Researcher: What surface does the binder cover on this SWIM-type domain-containing protein from Chlamydomonadales?

Modeller: A largely hydrophobic patch of helices and strands, edged with charged residues. Every structure and outcome here is computed, and none is measured in an assay.

Researcher: The target is MSGYDPDAAATAVSITRAGDACFAELEELVEGNPGTDIPDDILASLHLLFGKNLAKALEVVDAGGITAHVGERSGRTVYKVPGRGDVYTVFPSHYCSCQSFMYDIVGRGEAVYCKHQLAVRLASVLRRVARAPCSDQDLARRLLGEGGVG

The starting minibinder is MKKTVDEAIEELTDKAFEAIEENPNSENIPKIAEKIQKEVIKEAKKYEDDPDAVIELLERFFEVFQMMMAEALKLQ

The predicted pose of the binder on its target:
């Protein structure tokens, strides 16, 4: 009977909220000045919150290829993040199809977000996500097929 | 008539708690999570002619998935 810690759950909520504030600040900055680099103070805050996964997430953003598939009628959005030999399905606040999400986030509570979840949040606020509208049927197919969830 | 999305989520949640009760060792939680994820996909495929239901089921389930697994652990 181990792995779960009620204080860790409260801490995770606090980290999520502080992260959201950092992302909102960055988004506002980018809106006013597209193409800006992430300020050092925002990077320091993000590093305090997310640790080593921040640098990994920045590498994922720099590699490119993060795509938002948007259902034309529903407006629902699913992110695809390229990896080595695989493409991961991401709901940025809730889920990633990678093994780190299942083992490190869900199974051990060792971090709040995996690098792919962070990368989607960062790429979105930095306006580095390719948008790909599709039918809701195509979106469902992408979720259910190989390379989708699971 | 297919189950509603609400009913499917409730059934998947029950399966998660049951699986944890049967194997309460925290080292098994990632395997249980993977198994439940596969069950979610299997259930969603039953709605494949209704794209909105597919997307709703998956979105709503994953919104609660991490908390559901954490809550299931507290029962040990």
């Amino acid at each position: 009977m181990s792995g779960y810690d009620p204080d860790a759950a409260a801490t995770a909520v606090s980290i999520t909220r502080a992260g959201d504030a950092c992302f909102a600040e960055l988004e506002e900055l980018v809106e006013g000045n597209p193409g800006t680099d992430i300020p050092d103070d925002i990077l320091a805050s993000l590093h305090l919150l997310f640790g080593k996964n921040l640098a990994k997430a920045l590498e994922v953003v720099d590699a490119g290829g993060i795509t938002a598939h948007v259902g034309e009628r529903s407006g629902r959005t699913v992110y695809k993040v390229p990896g080595r030999g695989d493409v991961y399905t991401v709901f940025p606040s809730h889920y990633c199809s990678c093994q780190s999400f299942m083992y490190d986030i869900v199974g051990r509570g060792e971090a709040v977000y995996c690098k792919h979840q962070l990368a989607v949040r960062l790429a979105s606020v930095l306006r580095r996500v390719a948008r790909a509208p599709c039918s809701d049927q195509d979106l469902a197919r992408r979720l259910l097929g190989e390379g989708g969830v699971g | 008539m297919k189950k509603t999305v609400d009913e499917a989520i409730e059934e998947l949640t029950d399966k998660a708690f049951e699986a944890i009760e049967e194997n309460p060792n925290s080292e098994n939680i990632p395997k249980i999570a993977e198994k439940i994820q596969k069950e979610v996909i299997k259930e969603a495929k039953k709605y494949e002619d209704d794209p909105d239901a597919v997307i709703e089921l998956l979105e709503r389930f994953f919104e609660v998935f991490q908390m559901m697994m954490a809550e299931a652990l507290k029962l040990q």

The opening round is P51V, early in the binder's third helix.

Modeller: Pro51 rests against target Asp136 and Gln137. The mutation is computed to be unfavorable, so we drop it. Valine reaches Asp136, Leu139 and Ala140, but binder Ile29 and Val54 each lose a contact, which may outweigh that.

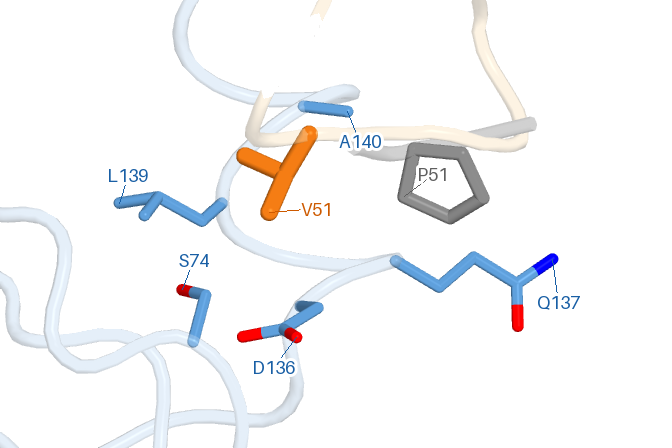
P51V near target Asp136, Leu139 and Ala140, with the old side chain gray, the new one orange and target residues blue. The close-ups each come from a single predicted structure, whose polar contacts are dashed; the description keeps to bonds found in a majority of the models.

Researcher: What about F62W, further along that helix?

Modeller: Phe62 lies against target Phe91 and Tyr95. Predicted binding is stronger, and this becomes the parent sequence. Tryptophan leaves Phe91 but spans Tyr95, Phe101, Met102 and Val106, so its larger ring probably fills this hydrophobic patch better.

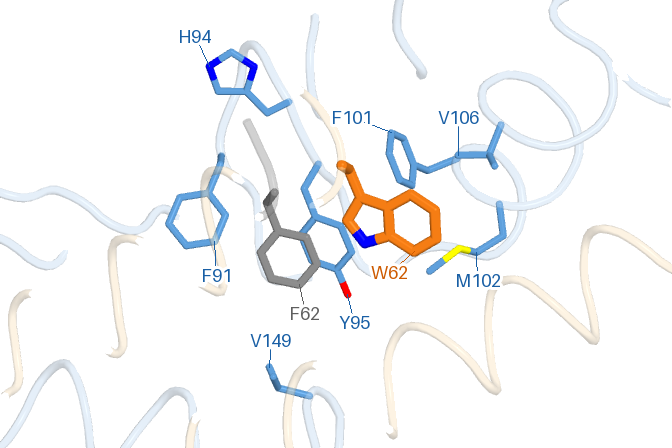
F62W among target Phe91, Tyr95, Phe101, Met102 and Val106.

Researcher: And V54W with E63T?

Modeller: Val54 touches target Ala140 and Leu144, and Glu63 touches His94. The pair is predicted to diminish binding sharply and is discarded. No reliable pose emerges. Tryptophan may be too bulky against the target helix, though threonine could contribute.

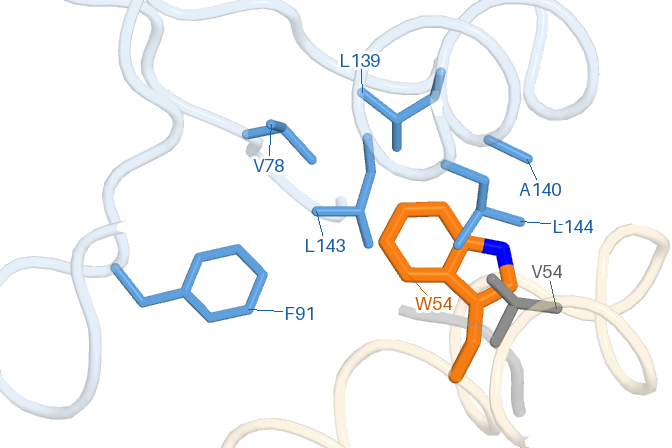
V54W beside target Ala140, Leu143 and Leu144.

Researcher: L58A with E63Q?

Modeller: Leu58 meets target Leu143, while Glu63 meets His94. Predicted binding is about the same, so the parent sequence stays. Alanine only grazes Phe91 and Leu143, and glutamine keeps His94. New packing by binder Pro30 and Ile41 may compensate for the smaller side chain.

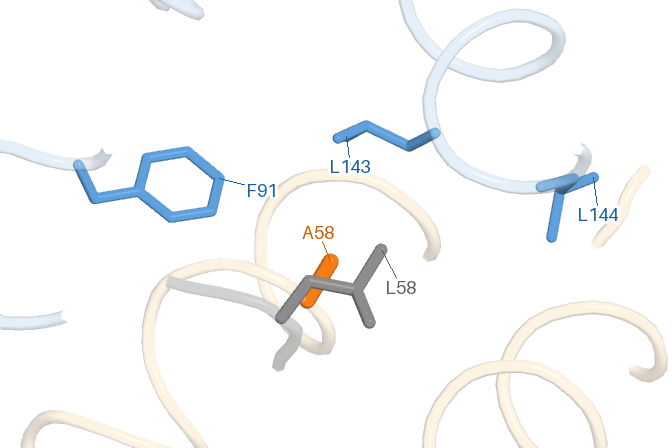
L58A near target Phe91 and Leu143.

Researcher: Suppose P51V comes with D52S and L75N.

Modeller: Pro51 touches target Asp136 and Gln137, Asp52 forms a salt bridge with Arg76, and Leu75 has no lasting contact. The combination is computed to be favorable, and all three are kept. The binder shifts, with Val51 on Asp136, Leu139 and Ala140, Ser52 hydrogen-bonding to Arg76, and Asn75 still free. Valine alone was unfavorable, so context seems to matter. Perhaps a neutral serine sits more easily near acidic Asp136.

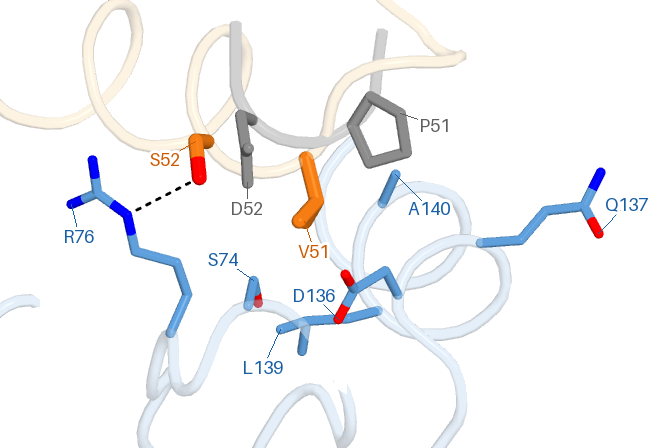
P51V and D52S near target Arg76, Asp136, Leu139 and Ala140.

Researcher: How do E18K, E34L and E48I fare?

Modeller: Glu18, in the first helix, has no stable partner. Glu34, in the second, touches target Met102, and loop residue Glu48 brushes Ala140 and Leu144. Predicted binding is weaker, so none is retained. Leu34 adds Tyr103 and Ile48 packs more closely, but binder Gln37 loses its packing on Tyr95 and Ile41 leaves Leu144. The added hydrophobic contacts may disturb existing ones.

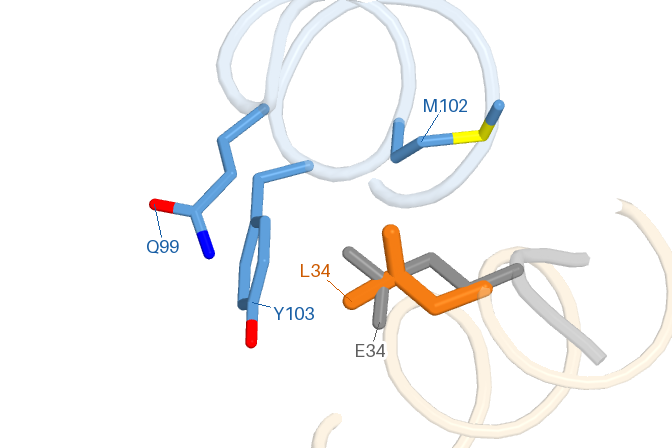
E34L beside target Met102 and Tyr103.

Researcher: What does I29R do alone?

Modeller: Ile29, in the second helix, sits against target Gly107. The mutation is predicted to diminish binding and is set aside. Arginine keeps that contact, while binder Glu34, Gln37 and Ile41 lose packing, suggesting a less snug helix in this background.

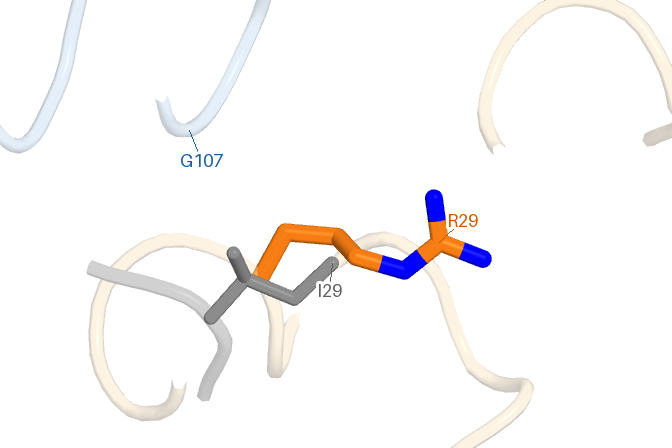
I29R next to target Gly107.

Researcher: Take K45I, V51F and E59R together.

Modeller: Lys45 touches target Leu144, Val51 touches Asp136, Leu139 and Ala140, and Glu59 lies on Phe91 and His94. This is computed to be strongly unfavorable, and we reject it. The complex has no dependable pose. Phenylalanine might crowd its site, or Arg59 might repel target Arg76.

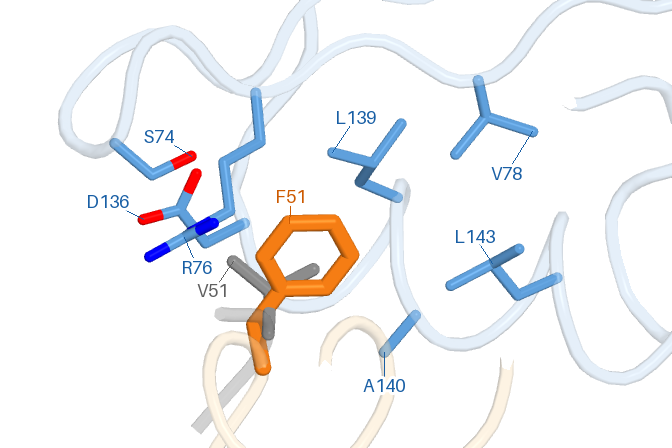
V51F near target Asp136, Leu139 and Ala140.

Researcher: V54P with L73A?

Modeller: Val54 contacts target Leu143 and Leu144, while Leu73 has no regular partner. Predicted binding is much weaker, so the parent sequence stands. Pro54 keeps only Leu144, and Ala73 remains free. Proline lacks a backbone amide hydrogen and may distort the third helix.

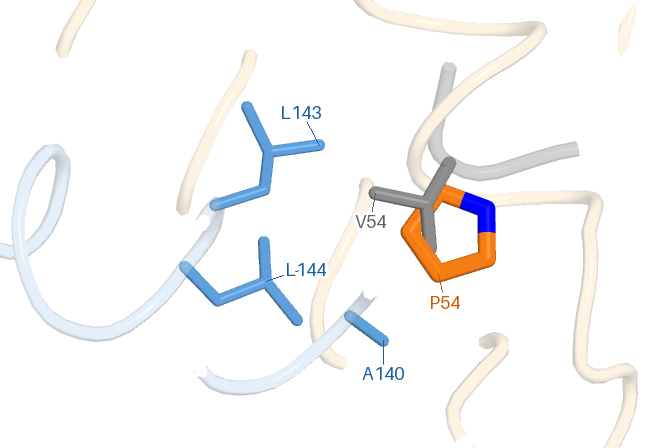
V54P beside target Leu143 and Leu144.

Researcher: What happens with E48K, V51A and Q66N?

Modeller: Glu48 skims target Ala140 and Leu144, and Val51 sits on Asp136, Leu139 and Ala140. Gln66 touches Phe101 and hydrogen-bonds to the His94 backbone. The set is predicted to diminish binding and is dropped. The pose moves, Lys48 has no steady contact, Ala51 keeps only Asp136, and Asn66 scarcely reaches His94. The shorter side chains at 51 and 66 plausibly give up useful reach.

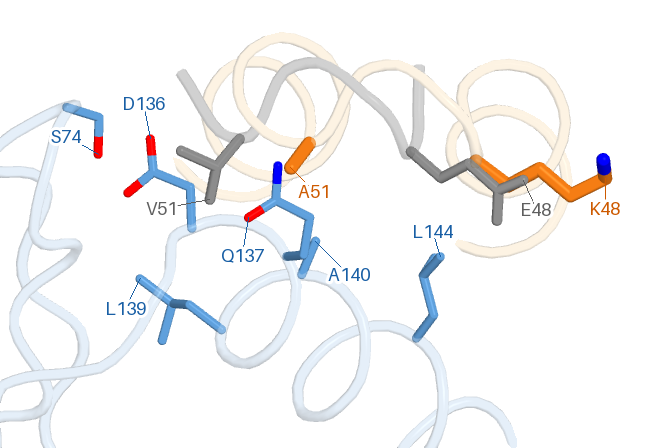
V51A and E48K near target Asp136, Leu139, Ala140 and Leu144.

Researcher: And Q37H with V54A?

Modeller: Gln37 hydrogen-bonds to target Tyr95 and lies against it and Met102. Val54 touches Leu143 and Leu144. The pair is predicted to boost binding and joins the parent sequence. Histidine preserves glutamine's contacts, Ala54 just brushes Leu143, and binder Leu58 gains Tyr95. A polar ring may suit Tyr95, or alanine may let the helix settle, but their effects aren't separated.

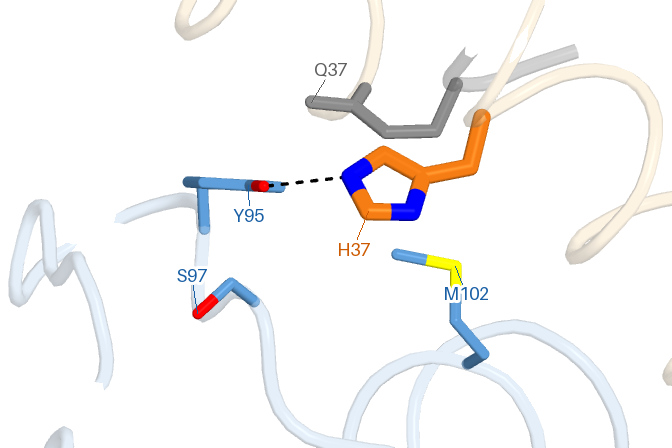
Q37H beside target Tyr95 and Met102.

Researcher: What about M1S, I29R and A44L?

Modeller: Binder Met1 has no persistent contact, Ile29 touches target Gly107, and Ala44 grazes Leu144. Predicted binding is stronger, and all three carry forward. Ser1 stays free, Arg29 keeps Gly107, and Leu44 lightly touches Leu144 and Val149. Binder Ala33 gains Met102 and Val106, and Ile41 gains Val149. The second helix may be better seated, though arginine can't take the credit, having been unfavorable alone.

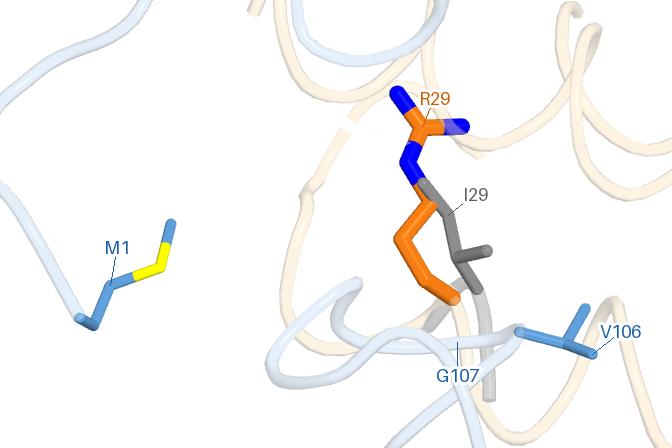
I29R near target Val106 and Gly107.

Researcher: Then L44K?

Modeller: Leu44 has those light contacts with target Leu144 and Val149. Lysine is computed to be unfavorable, so leucine stays. Lys44 hydrogen-bonds to the backbone of Leu143 and Val149 and touches Leu144 and Gly150. These gains don't explain the outcome, although sheltering a charge from water may cost more than the bonds repay.

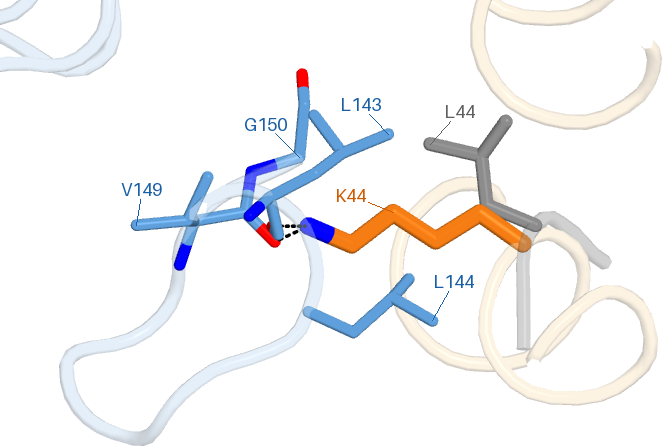
L44K among target Leu143, Leu144, Val149 and Gly150.

Researcher: R29H, P30I and V51H?

Modeller: Arg29 touches target Gly107, Pro30 touches Tyr103 and Arg108, and Val51 meets Asp136, Leu139 and Ala140. They are predicted to diminish binding greatly and are left out. The binder has no trustworthy placement. A ring at 51 may again be too large, though either companion could be responsible.

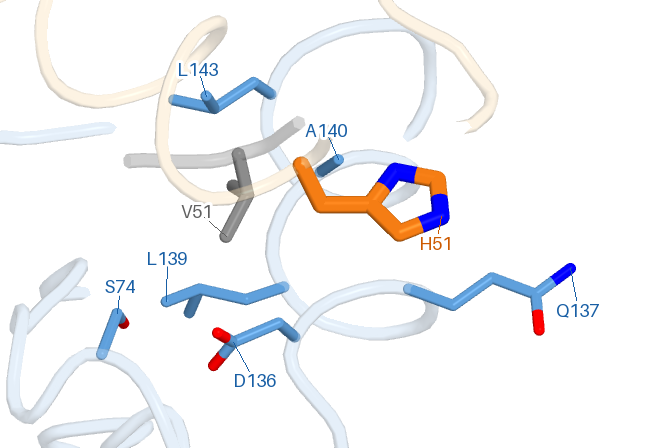
V51H near target Asp136, Leu139 and Ala140.

Researcher: How about H37F, V51K and I55W?

Modeller: His37 packs against target Tyr95 and Met102, hydrogen-bonding to Tyr95 and the Val149 backbone. Val51 has the same three partners, and Ile55 touches Arg76 and Phe91. Predicted binding is far weaker, and we keep the parent sequence. No credible pose results. Phenylalanine cannot make histidine's hydrogen bonds, and the other two may overfill their sites.

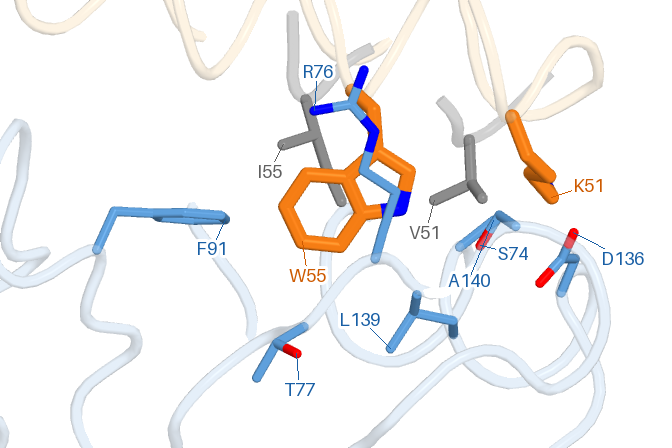
I55W and V51K, overlaid on the earlier design's pose, near target Arg76, Phe91, Asp136 and Leu139.

Researcher: Consider P30T, A33V and E59L.

Modeller: Pro30 meets target Tyr103 and Arg108, and Ala33 meets Met102 and Val106. Glu59 lies on Phe91 and His94, with a backbone hydrogen bond to the latter. Predicted binding is essentially unchanged, so they aren't adopted. Thr30 keeps Tyr103, Val33 keeps Met102, and Leu59 still covers Phe91 and His94, suggesting that packing matters more than negative charge at 59.

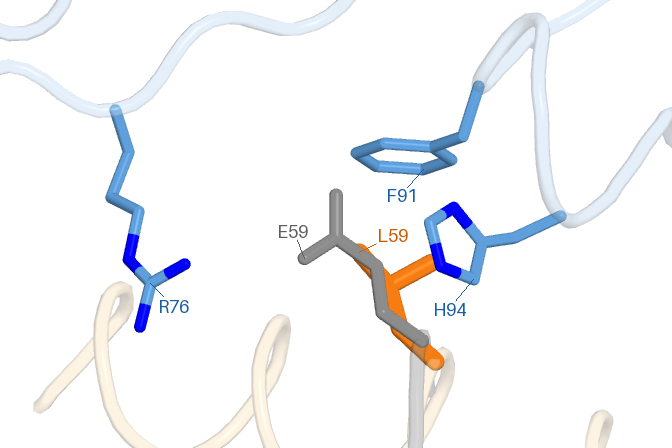
E59L near target Arg76, Phe91 and His94.

Researcher: And E63H, L73V and K74F?

Modeller: Glu63 grazes target His94, Leu73 touches Arg108, and Lys74 touches Pro6. The set is computed to be roughly neutral and isn't kept. His63 still grazes His94. Val73 makes backbone hydrogen bonds with target Ser2 and Gly3 and packs from Gly3 to Asp5, while Phe74 brushes Ser2. That end of the target may be too flexible to reward the added contacts.

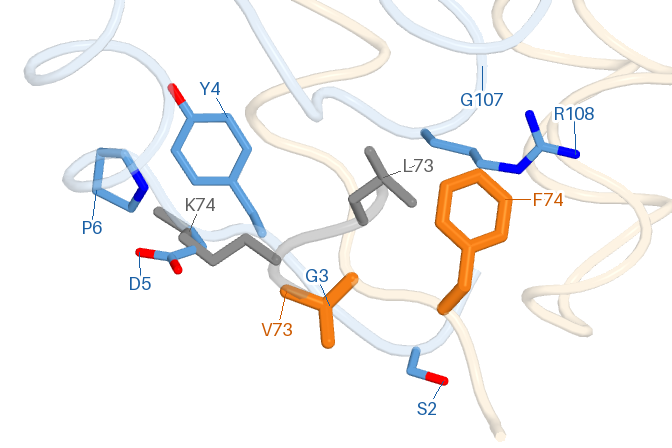
L73V and K74F near target Ser2, Gly3, Tyr4, Asp5, Pro6 and Arg108.

Researcher: Which design is best overall?

Modeller: The one carrying M1S, I29R, Q37H, A44L, P51V, D52S, V54A, F62W and L75N. Its interface is confidently modelled, and predicted binding is much stronger than at the start.

Its sequence is SKKTVDEAIEELTDKAFEAIEENPNSENRPKIAEKIHKEVIKELKKYEDDVSAAIELLERFWEVFQMMMAEALKNQ

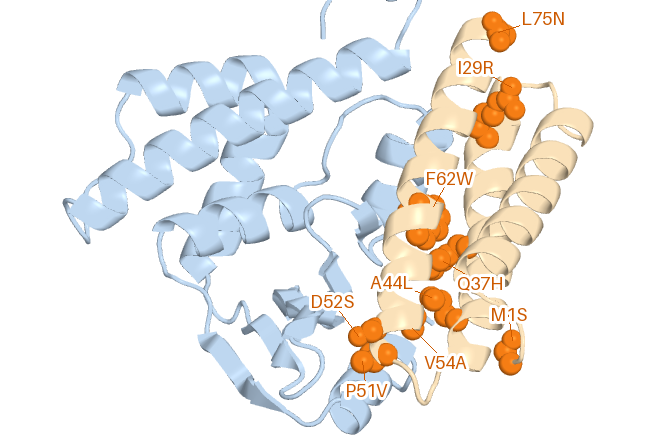
The final complex, with the target pale blue, the binder pale orange and side chains differing from the start as orange spheres.

Researcher: So what does this target want from a binder?

Modeller: The predictions favor a large aromatic at binder position 62, across target Tyr95, Phe101, Met102 and Val106. That is the only gain traced to a single mutation. Around it, the best design has hydrogen bonds from His37 to target Tyr95 and Gln66 to the His94 backbone, with hydrophobic Ile55 and Leu58 on Phe91. In combination with other changes, the predictions also favor valine at 51, neutral serine at 52 and alanine at 54, and they prefer leucine to lysine at 44.

They argue against bulky residues at 51, 54 and 55, proline at 54, and shortening 66, although all of that comes from grouped mutations. Extra contacts alone don't guarantee stronger predicted binding, and a mutation that is unfavorable by itself can still belong in the best design.